# Reading a nanobody interface with NifQ

The target is NifQ, a nitrogen fixation protein from Pseudomonadota. The site in question combines several helical stretches with neighbouring loops and is rich in charged side chains.

Target sequence: MSSTAPISDSVTSCHCRLIGAAAHRNDAVESVLARIIASWAYGQSVLPEWLGLGELEFHRMLHHHFPIIQPQSLLGYDHAPMCENNEEMDDLRKLLLNNRSQRSRSEHWLVEILIYGCLGKDHLWQDLGLWSRPDLSKLMADHFTPLYELNSKNMKWKKFLYKRLCETEGIYTCRAPSCEACADYSVCFGPED

Starting nanobody (VHH): QVQLVESGGGLVQAGGSLRLSCAASGSISRYNSSGWYRQAPGKQRELVAAIGLYGDIDYADSVKGRFTLSRDNAKNTVYLQMNSLKPEDTAVYYCNVEGARSYWGQGTQVTVSS

Predicted structure:
Amino acid sequence: MSSTAPISDSVTSCHCRLIGAAAHRNDAVESVLARIIASWAYGQSVLPEWLGLGELEFHRMLHHHFPIIQPQSLLGYDHAPMCENNEEMDDLRKLLLNNRSQRSRSEHWLVEILIYGCLGKDHLWQDLGLWSRPDLSKLMADHFTPLYELNSKNMKWKKFLYKRLCETEGIYTCRAPSCEACADYSVCFGPED
Amino acid sequence: QVQLVESGGGLVQAGGSLRLSCAASGSISRYNSSGWYRQAPGKQRELVAAIGLYGDIDYADSVKGRFTLSRDNAKNTVYLQMNSLKPEDTAVYYCNVEGARSYWGQGTQVTVSS
Repeated sequence: MSSTAPISDSVTSCHCRLIGAAAHRNDAVESVLARIIASWAYGQSVLPEWLGLGELEFHRMLHHHFPIIQPQSLLGYDHAPMCENNEEMDDLRKLLLNNRSQRSRSEHWLVEILIYGCLGKDHLWQDLGLWSRPDLSKLMADHFTPLYELNSKNMKWKKFLYKRLCETEGIYTCRAPSCEACADYSVCFGPED
Repeated sequence: QVQLVESGGGLVQAGGSLRLSCAASGSISRYNSSGWYRQAPGKQRELVAAIGLYGDIDYADSVKGRFTLSRDNAKNTVYLQMNSLKPEDTAVYYCNVEGARSYWGQGTQVTVSS
């Protein structure tokens, strides 16, 4: 299952700086955040300003995981604004929080980042600025293990999450045979790989 | 598009206490953060205390142990209890919520006399 994106020298260099600044050696959450942040810093994801965390939480996350990074070195790109919180985002938040592996409190920041990735129009790993689909599979296996195990047929992640959301809202009699009937949410399923 | 109205500022002697209130025109629990900043004359605005979406509270080092932030979601109100006030706490205190945009109150003056 390989699908990859071209990785620019700028993104690779930024990623190296982030890894070098990581507070915890071999921390899986810091590894995935470093790729997301590096791509985001150079406009290679759909994530909005502050990764969707808001300015205060963005700085808290950065200080916690990458304390020697100068935040200004990451803030040159003109990102789209965050959107106002809405019911779809609240539903996704509840689903993701309920399915955390609980291996790291930083999973709360990942929840917010994943929500904004889900609002994009492409594959979730691309919209997050990850470098491959295996990167996303590892993120889900490490930090959202129950969802990873339930996606046993390796469905595209946005499609899978949206299907779970329909099931989790108690629309067990909402039986459009597929998630398309529940897709009156504005979240678009991405195209096939 | 939330409006924020601060109250509770005033003149107080050092060692005294004040309680600031910030009433919001709508739900504040849906914002990524809410809390208080302050700005003394000639200084940059600085964070005093803020509570995030998941309930974690940050305090500036200079106020830890003396100030307590709380939030009442039913009343859409954020409180700052300020104890053991010092002259260096003198500033205009601003309520803030941050979501897609940052929203600020008009500010309330706190003056601590020695």

Every structure and every verdict on binding here is a prediction from a modelled interface, and none is measured. Residues are numbered sequentially along each chain, without an antibody numbering scheme. Each mutant makes one swap in the reference, the best design so far, and is compared with it. The starting nanobody is the first reference.

## The CDR1 and CDR2 loops

Problem: If I introduce Leu53Val in the binder's CDR2, does predicted binding go down?

Solution: Yes, it drops sharply. Binder Leu53 rests against target Arg93, whereas the valine mutant cannot be placed reliably on NifQ. Valine is shorter and branches next to the backbone, so it may fit poorly, though there is no dependable structure to confirm this.

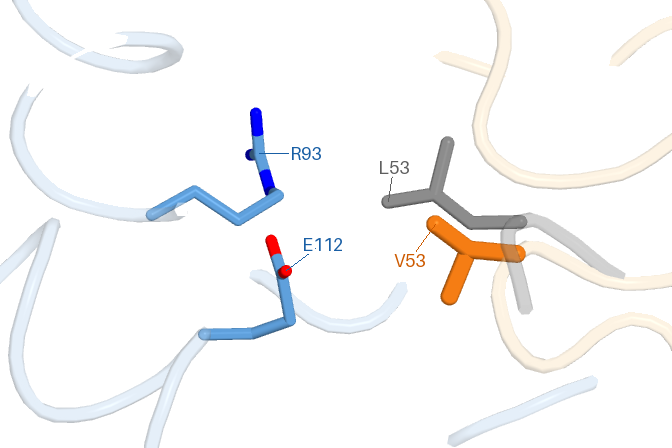
Leu53Val, laid onto the reference pose near target Arg93 and Glu112, with the old side chain in gray, the new one in orange and target residues in blue. Here and below, any dashes link polar atoms that lie close in one sampled model; the text counts only contacts that most of the models share.

Problem: Does Tyr31Asn, in CDR1, strengthen or weaken the modelled complex?

Solution: It weakens it greatly. The tyrosine only grazes target Glu84 and the asparagine finds no lasting partner, yet the whole binder shifts. Contacts form with target Leu56 and Glu57, while binder Asn32 loses its packing and hydrogen bond with target Leu53, and binder Tyr54 its packing against target Glu112. Tyr31 may therefore help by shaping its own loop.

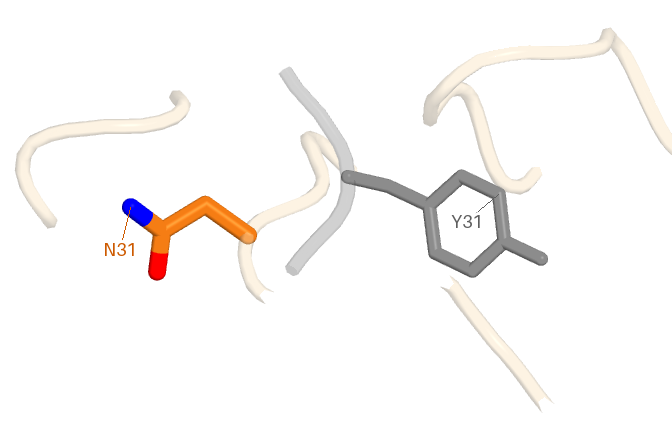
Tyr31Asn, with the old binder laid onto the new pose and no target residue near enough to draw.

Problem: Does the Leu53Phe mutant, in CDR2, outperform the reference at predicted binding?

Solution: No, it underperforms. Phenylalanine lies against target Arg93 as leucine does, so the contacts do not explain the loss. Together with the valine result, this suggests that leucine's particular size and shape matter.

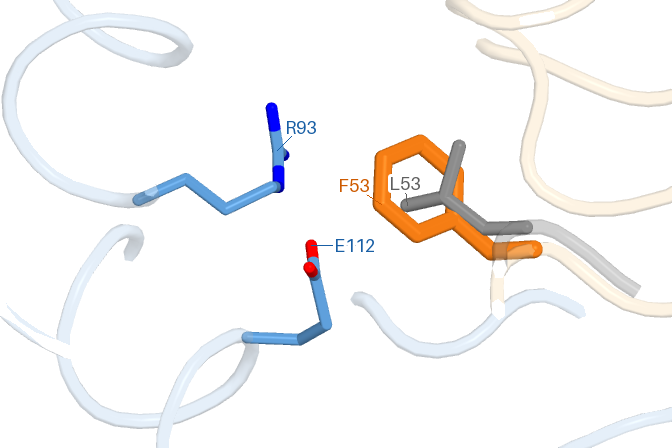
Leu53Phe beside target Arg93 and Glu112.

Problem: If we swap in Asp56Phe, also in CDR2, does the binder hold onto the target any differently?

Solution: Yes, it is predicted to lose some hold. Asp56 forms salt bridges with target Arg60 and Arg105, while phenylalanine merely leans on Arg60. Binder Asn32 gains a hydrogen bond to the backbone of target Gly52, but this apparently cannot replace a negative charge beside the arginines.

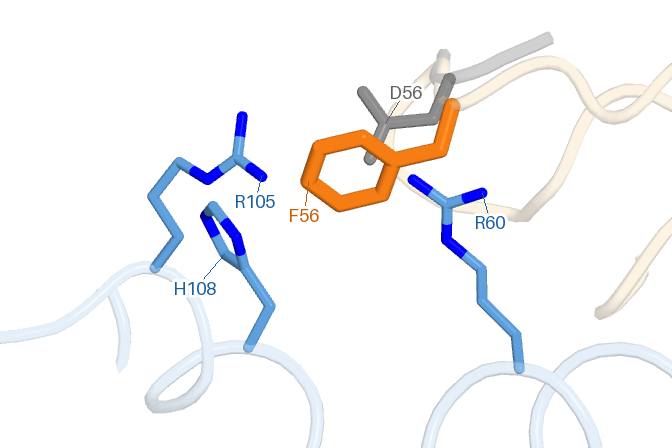
Asp56Phe with target Arg60, Arg105 and His108.

## Along CDR3

Problem: If I introduce Ala100Leu, does computed binding fall?

Solution: Yes, steeply. The small alanine nestles against a target loop at Met82, Cys83 and Glu84. With leucine, no trustworthy bound arrangement emerges. The likely reason is too little room for a larger side chain.

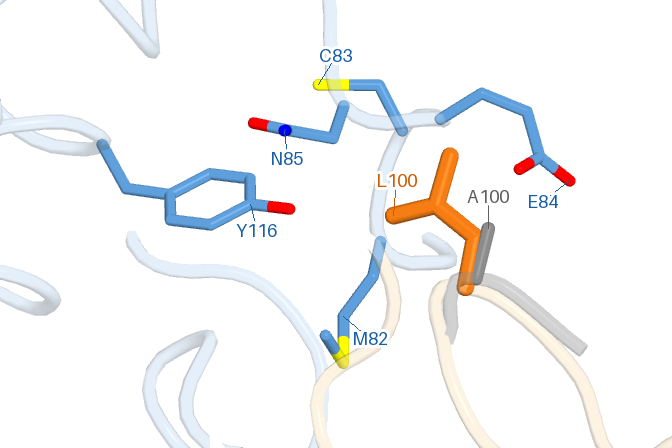
Ala100Leu, laid onto the reference pose, with target Met82, Cys83, Glu84, Asn85 and Tyr116.

Problem: Does Glu98Gln strengthen or weaken the predicted complex?

Solution: It weakens it. Binder Glu98 sits close to the like charge of target Glu55, so a neutral replacement looks attractive. But the glutamate also fits against target Gly54 and Glu55 and hydrogen bonds to the Glu55 backbone, whereas glutamine only brushes Glu55 and Leu56. The packing and backbone bond seem to be worth more than the repulsion costs.

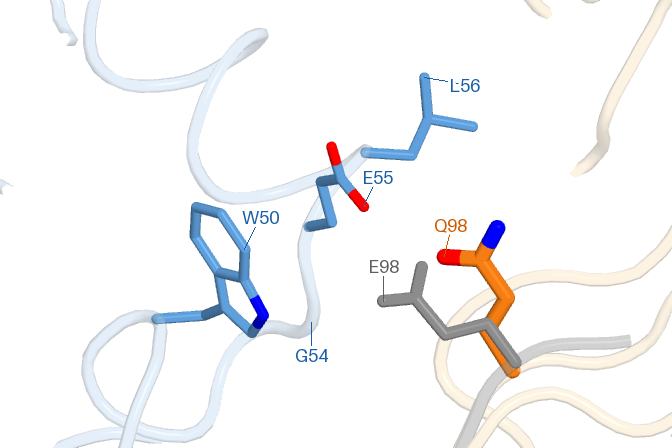
Glu98Gln with target Trp50, Gly54, Glu55 and Leu56.

Problem: Is the Ser102Lys mutant expected to outperform the reference at binding?

Solution: Yes, it outperforms. Serine has no consistent contact with NifQ, but the longer, positive lysine lies along target Glu55 and forms a salt bridge with it, which plausibly explains the gain. Binder Ser33 also settles against target Leu56. Ser102Lys is carried forward in the new reference.

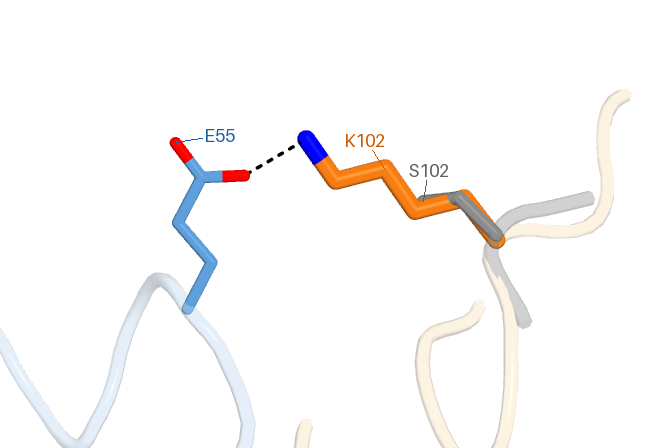
Ser102Lys beside target Glu55.

Problem: If we now swap in Glu98Thr, does the binder's hold change?

Solution: Yes, its modelled grip loosens. In this reference, Glu98 hydrogen bonds to the backbone of target Glu55 and Leu56. Threonine, probably too short to reach, keeps no stable contact. Binder Ser33 and Lys102 also lose their packing against the target, and binder Asp56 ends up near the like charge of target Glu57.

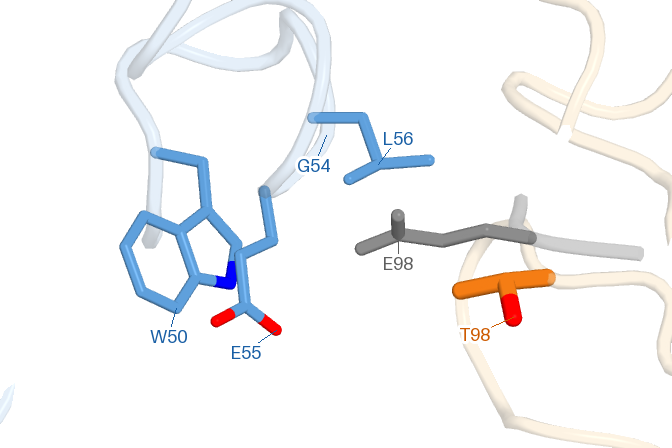
Glu98Thr with target Trp50, Gly54, Glu55 and Leu56.

Problem: So if I introduce Glu98Gln with Lys102 in place, does predicted binding go down?

Solution: Yes, it drops again. Glutamine gives up the backbone hydrogen bonds and only skims target Glu55 and Leu56, while binder Leu53 loses contact with target Glu112. Since glutamine matches glutamate in length, reach alone is not enough. The position appears to need a carboxylate, a good acceptor for backbone NH groups.

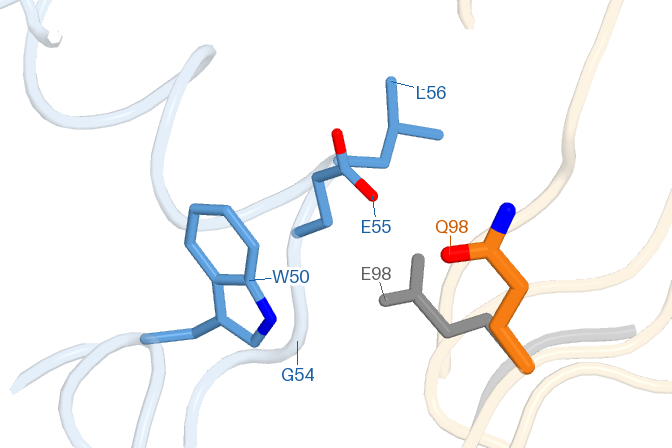
Glu98Gln in the Lys102 background, with target Trp50, Gly54, Glu55 and Leu56.

Problem: Does Ala100Ser strengthen or weaken the computed complex?

Solution: It does neither to any clear degree. Serine stays against target Cys83 and Glu84, trading alanine's contact with Met82 for a hydrogen bond to Glu84. Set beside the leucine result, this suggests that smallness matters more here than polarity. The reference keeps alanine.

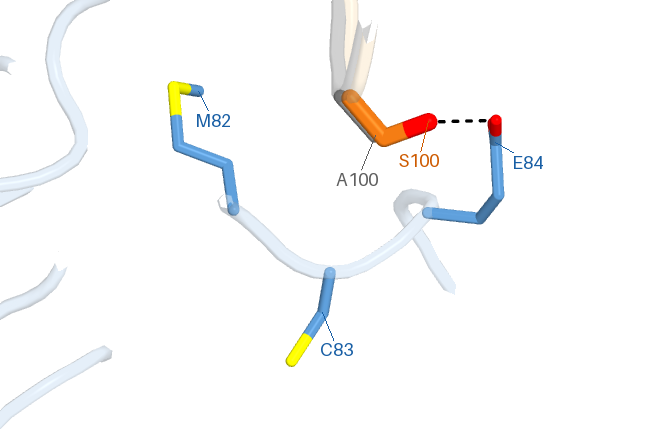
Ala100Ser with target Met82, Cys83 and Glu84.

## CDR1 at a target helix

Problem: Does the Ser33Tyr mutant outperform the reference in predicted binding?

Solution: No, it falls far short. Tyrosine keeps serine's contact with target Leu56 and adds packing and a hydrogen bond with target Arg60. However, binder Glu98 loses its packing against target Glu55 and its bond to the Leu56 backbone. The bulky ring may win its own contacts by disturbing more valuable ones.

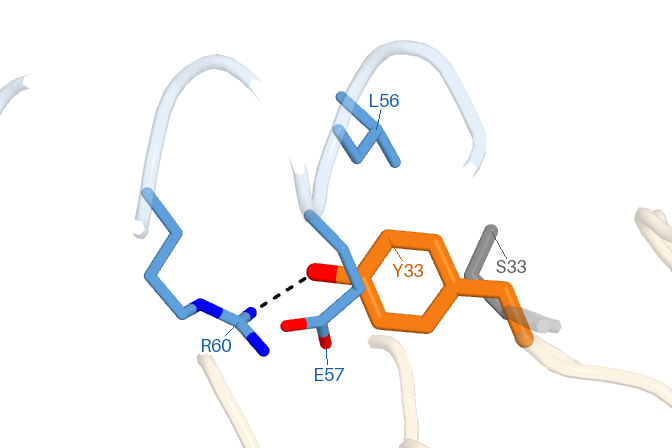
Ser33Tyr with target Leu56, Glu57 and Arg60.

## The middle and end of CDR3

Problem: If we swap in Arg101His, does the binder hold on any differently?

Solution: Not really; the prediction is about the same as before. Arginine and histidine each make only glancing contact with target Glu84, so there seems to be little at stake in this pose. Arg101 stays.

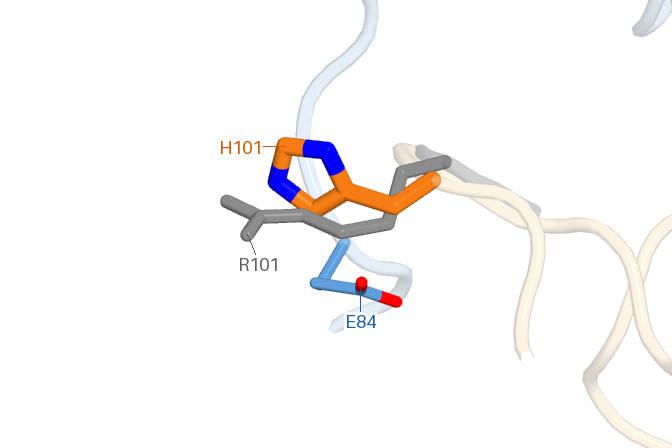
Arg101His beside target Glu84.

Problem: If I introduce Lys102Arg, is binding expected to go down?

Solution: Yes, it drops. Arginine preserves the salt bridge with target Glu55 but lacks lysine's packing against that residue. Charge is apparently only part of the benefit, and the slimmer lysine may fit better than a broad guanidinium group.

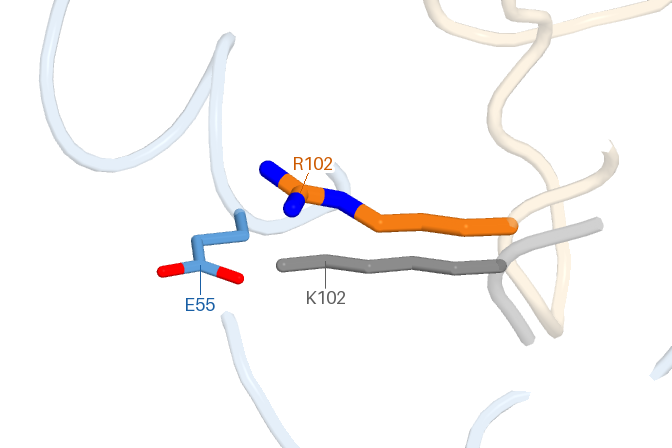
Lys102Arg beside target Glu55.

Problem: Does Gly99Arg strengthen or weaken the modelled complex?

Solution: It strengthens it. Glycine hardly meets target Met82, whereas arginine lies against target Asn85 and forms a salt bridge with target Glu112. The backbone of binder Asp56 also gains a hydrogen bond to target Arg60.

There are costs: the new charge is near target Arg93, and binder Asn32, Ser33 and Ala100 lose packing with target Leu53, Leu56 and Cys83, respectively. The new interactions seem to outweigh these, and Gly99Arg joins Ser102Lys in the reference.

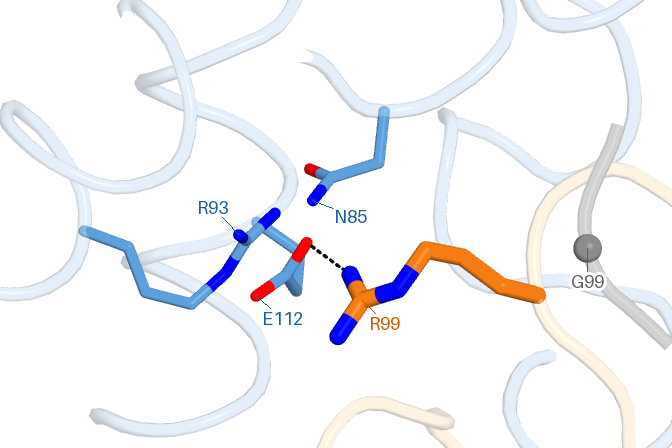
Gly99Arg with target Asn85, Arg93 and Glu112.

## The flanks of CDR2

Problem: Does the Ala50Asp mutant beat the reference at computed binding?

Solution: No, it underperforms by a wide margin. Alanine lightly touches target Leu56 and Arg60. Aspartate presses against Leu56 and forms a salt bridge with Arg60, and binder Leu47 also meets Leu56.

Meanwhile, binder Asp56 loses its backbone bond to target Arg60, binder Leu53 parts from target His108, and binder Glu98 from target Gly54. As with Ser33Tyr, an appealing local interaction may come at the expense of the wider fit.

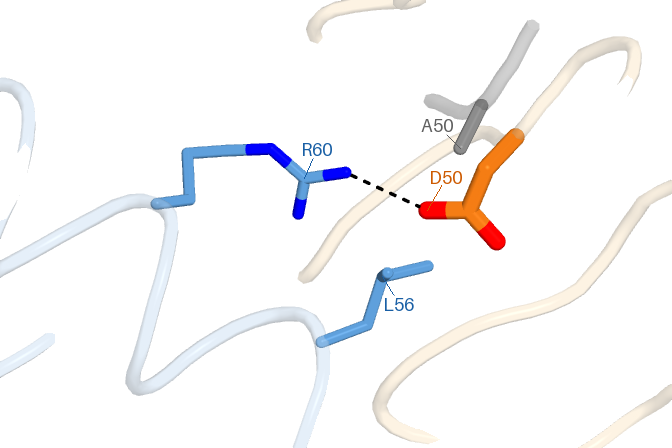
Ala50Asp with target Leu56 and Arg60.

Problem: If we swap in Ile57Phe, does the binder hold onto NifQ any differently?

Solution: Yes, it is predicted to hold on better. Isoleucine only grazes target Arg60 and phenylalanine has no persistent target contact, so the effect is probably indirect, perhaps through the shape of CDR2. Binder Tyr54 leaves target His108 and gains packing and a hydrogen bond with target His64. Binder Ser33 meets target Glu57, while binder Leu53 loses contact with target Glu112. Ile57Phe is kept.

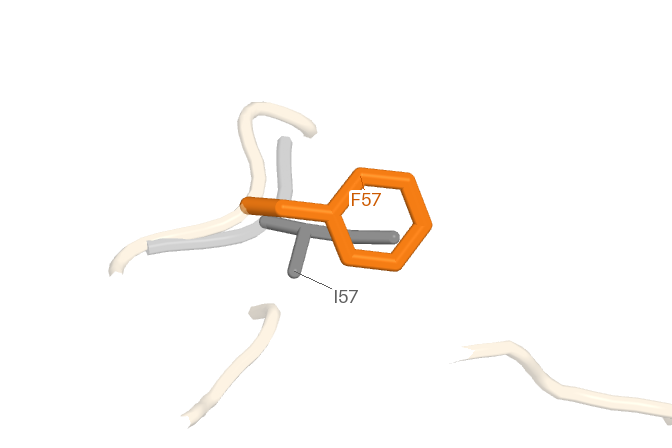
Ile57Phe, with no target residue near enough to draw.

## The whole interface

The best design overall carries Ile57Phe, Gly99Arg and Ser102Lys. Its predicted binding is far better than that of the starting nanobody, and its interface is modelled with confidence.

Final sequence: QVQLVESGGGLVQAGGSLRLSCAASGSISRYNSSGWYRQAPGKQRELVAAIGLYGDFDYADSVKGRFTLSRDNAKNTVYLQMNSLKPEDTAVYYCNVERARKYWGQGTQVTVSS

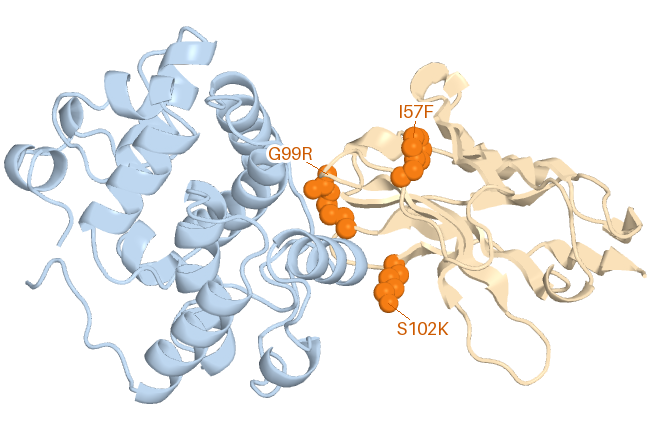
The final complex, with the target in pale blue, the binder in pale orange and the side chains changed by Ile57Phe, Gly99Arg and Ser102Lys as orange spheres.

What does NifQ want from a binder? In CDR3, the predictions favor glutamate at 98 to bond with the backbone of target Glu55 and Leu56, arginine at 99 to pair with target Glu112, and lysine at 102 to pair with target Glu55. Position 100 suits a small residue, alanine or serine. Position 101 tolerates histidine where tested, although Arg101 forms a salt bridge with target Glu84 in the final model.

In CDR2, the predictions favor leucine at 53, which ends up against target Glu57 and Trp109, aspartate at 56 facing target Arg60 and Arg105, and phenylalanine at 57, probably as indirect support. Binder Tyr54 and the CDR1 residues Arg30 and Asn32 also carry contacts, though no swap tests them.

The models argue against replacing Glu98 or Asp56 with the neutral residues tried, putting bulk at binder positions 33 or 100, placing an acid at 50, or trading Tyr31 for asparagine. They reward long, positive side chains that reach the target's glutamates, provided Glu98 stays seated against the target backbone.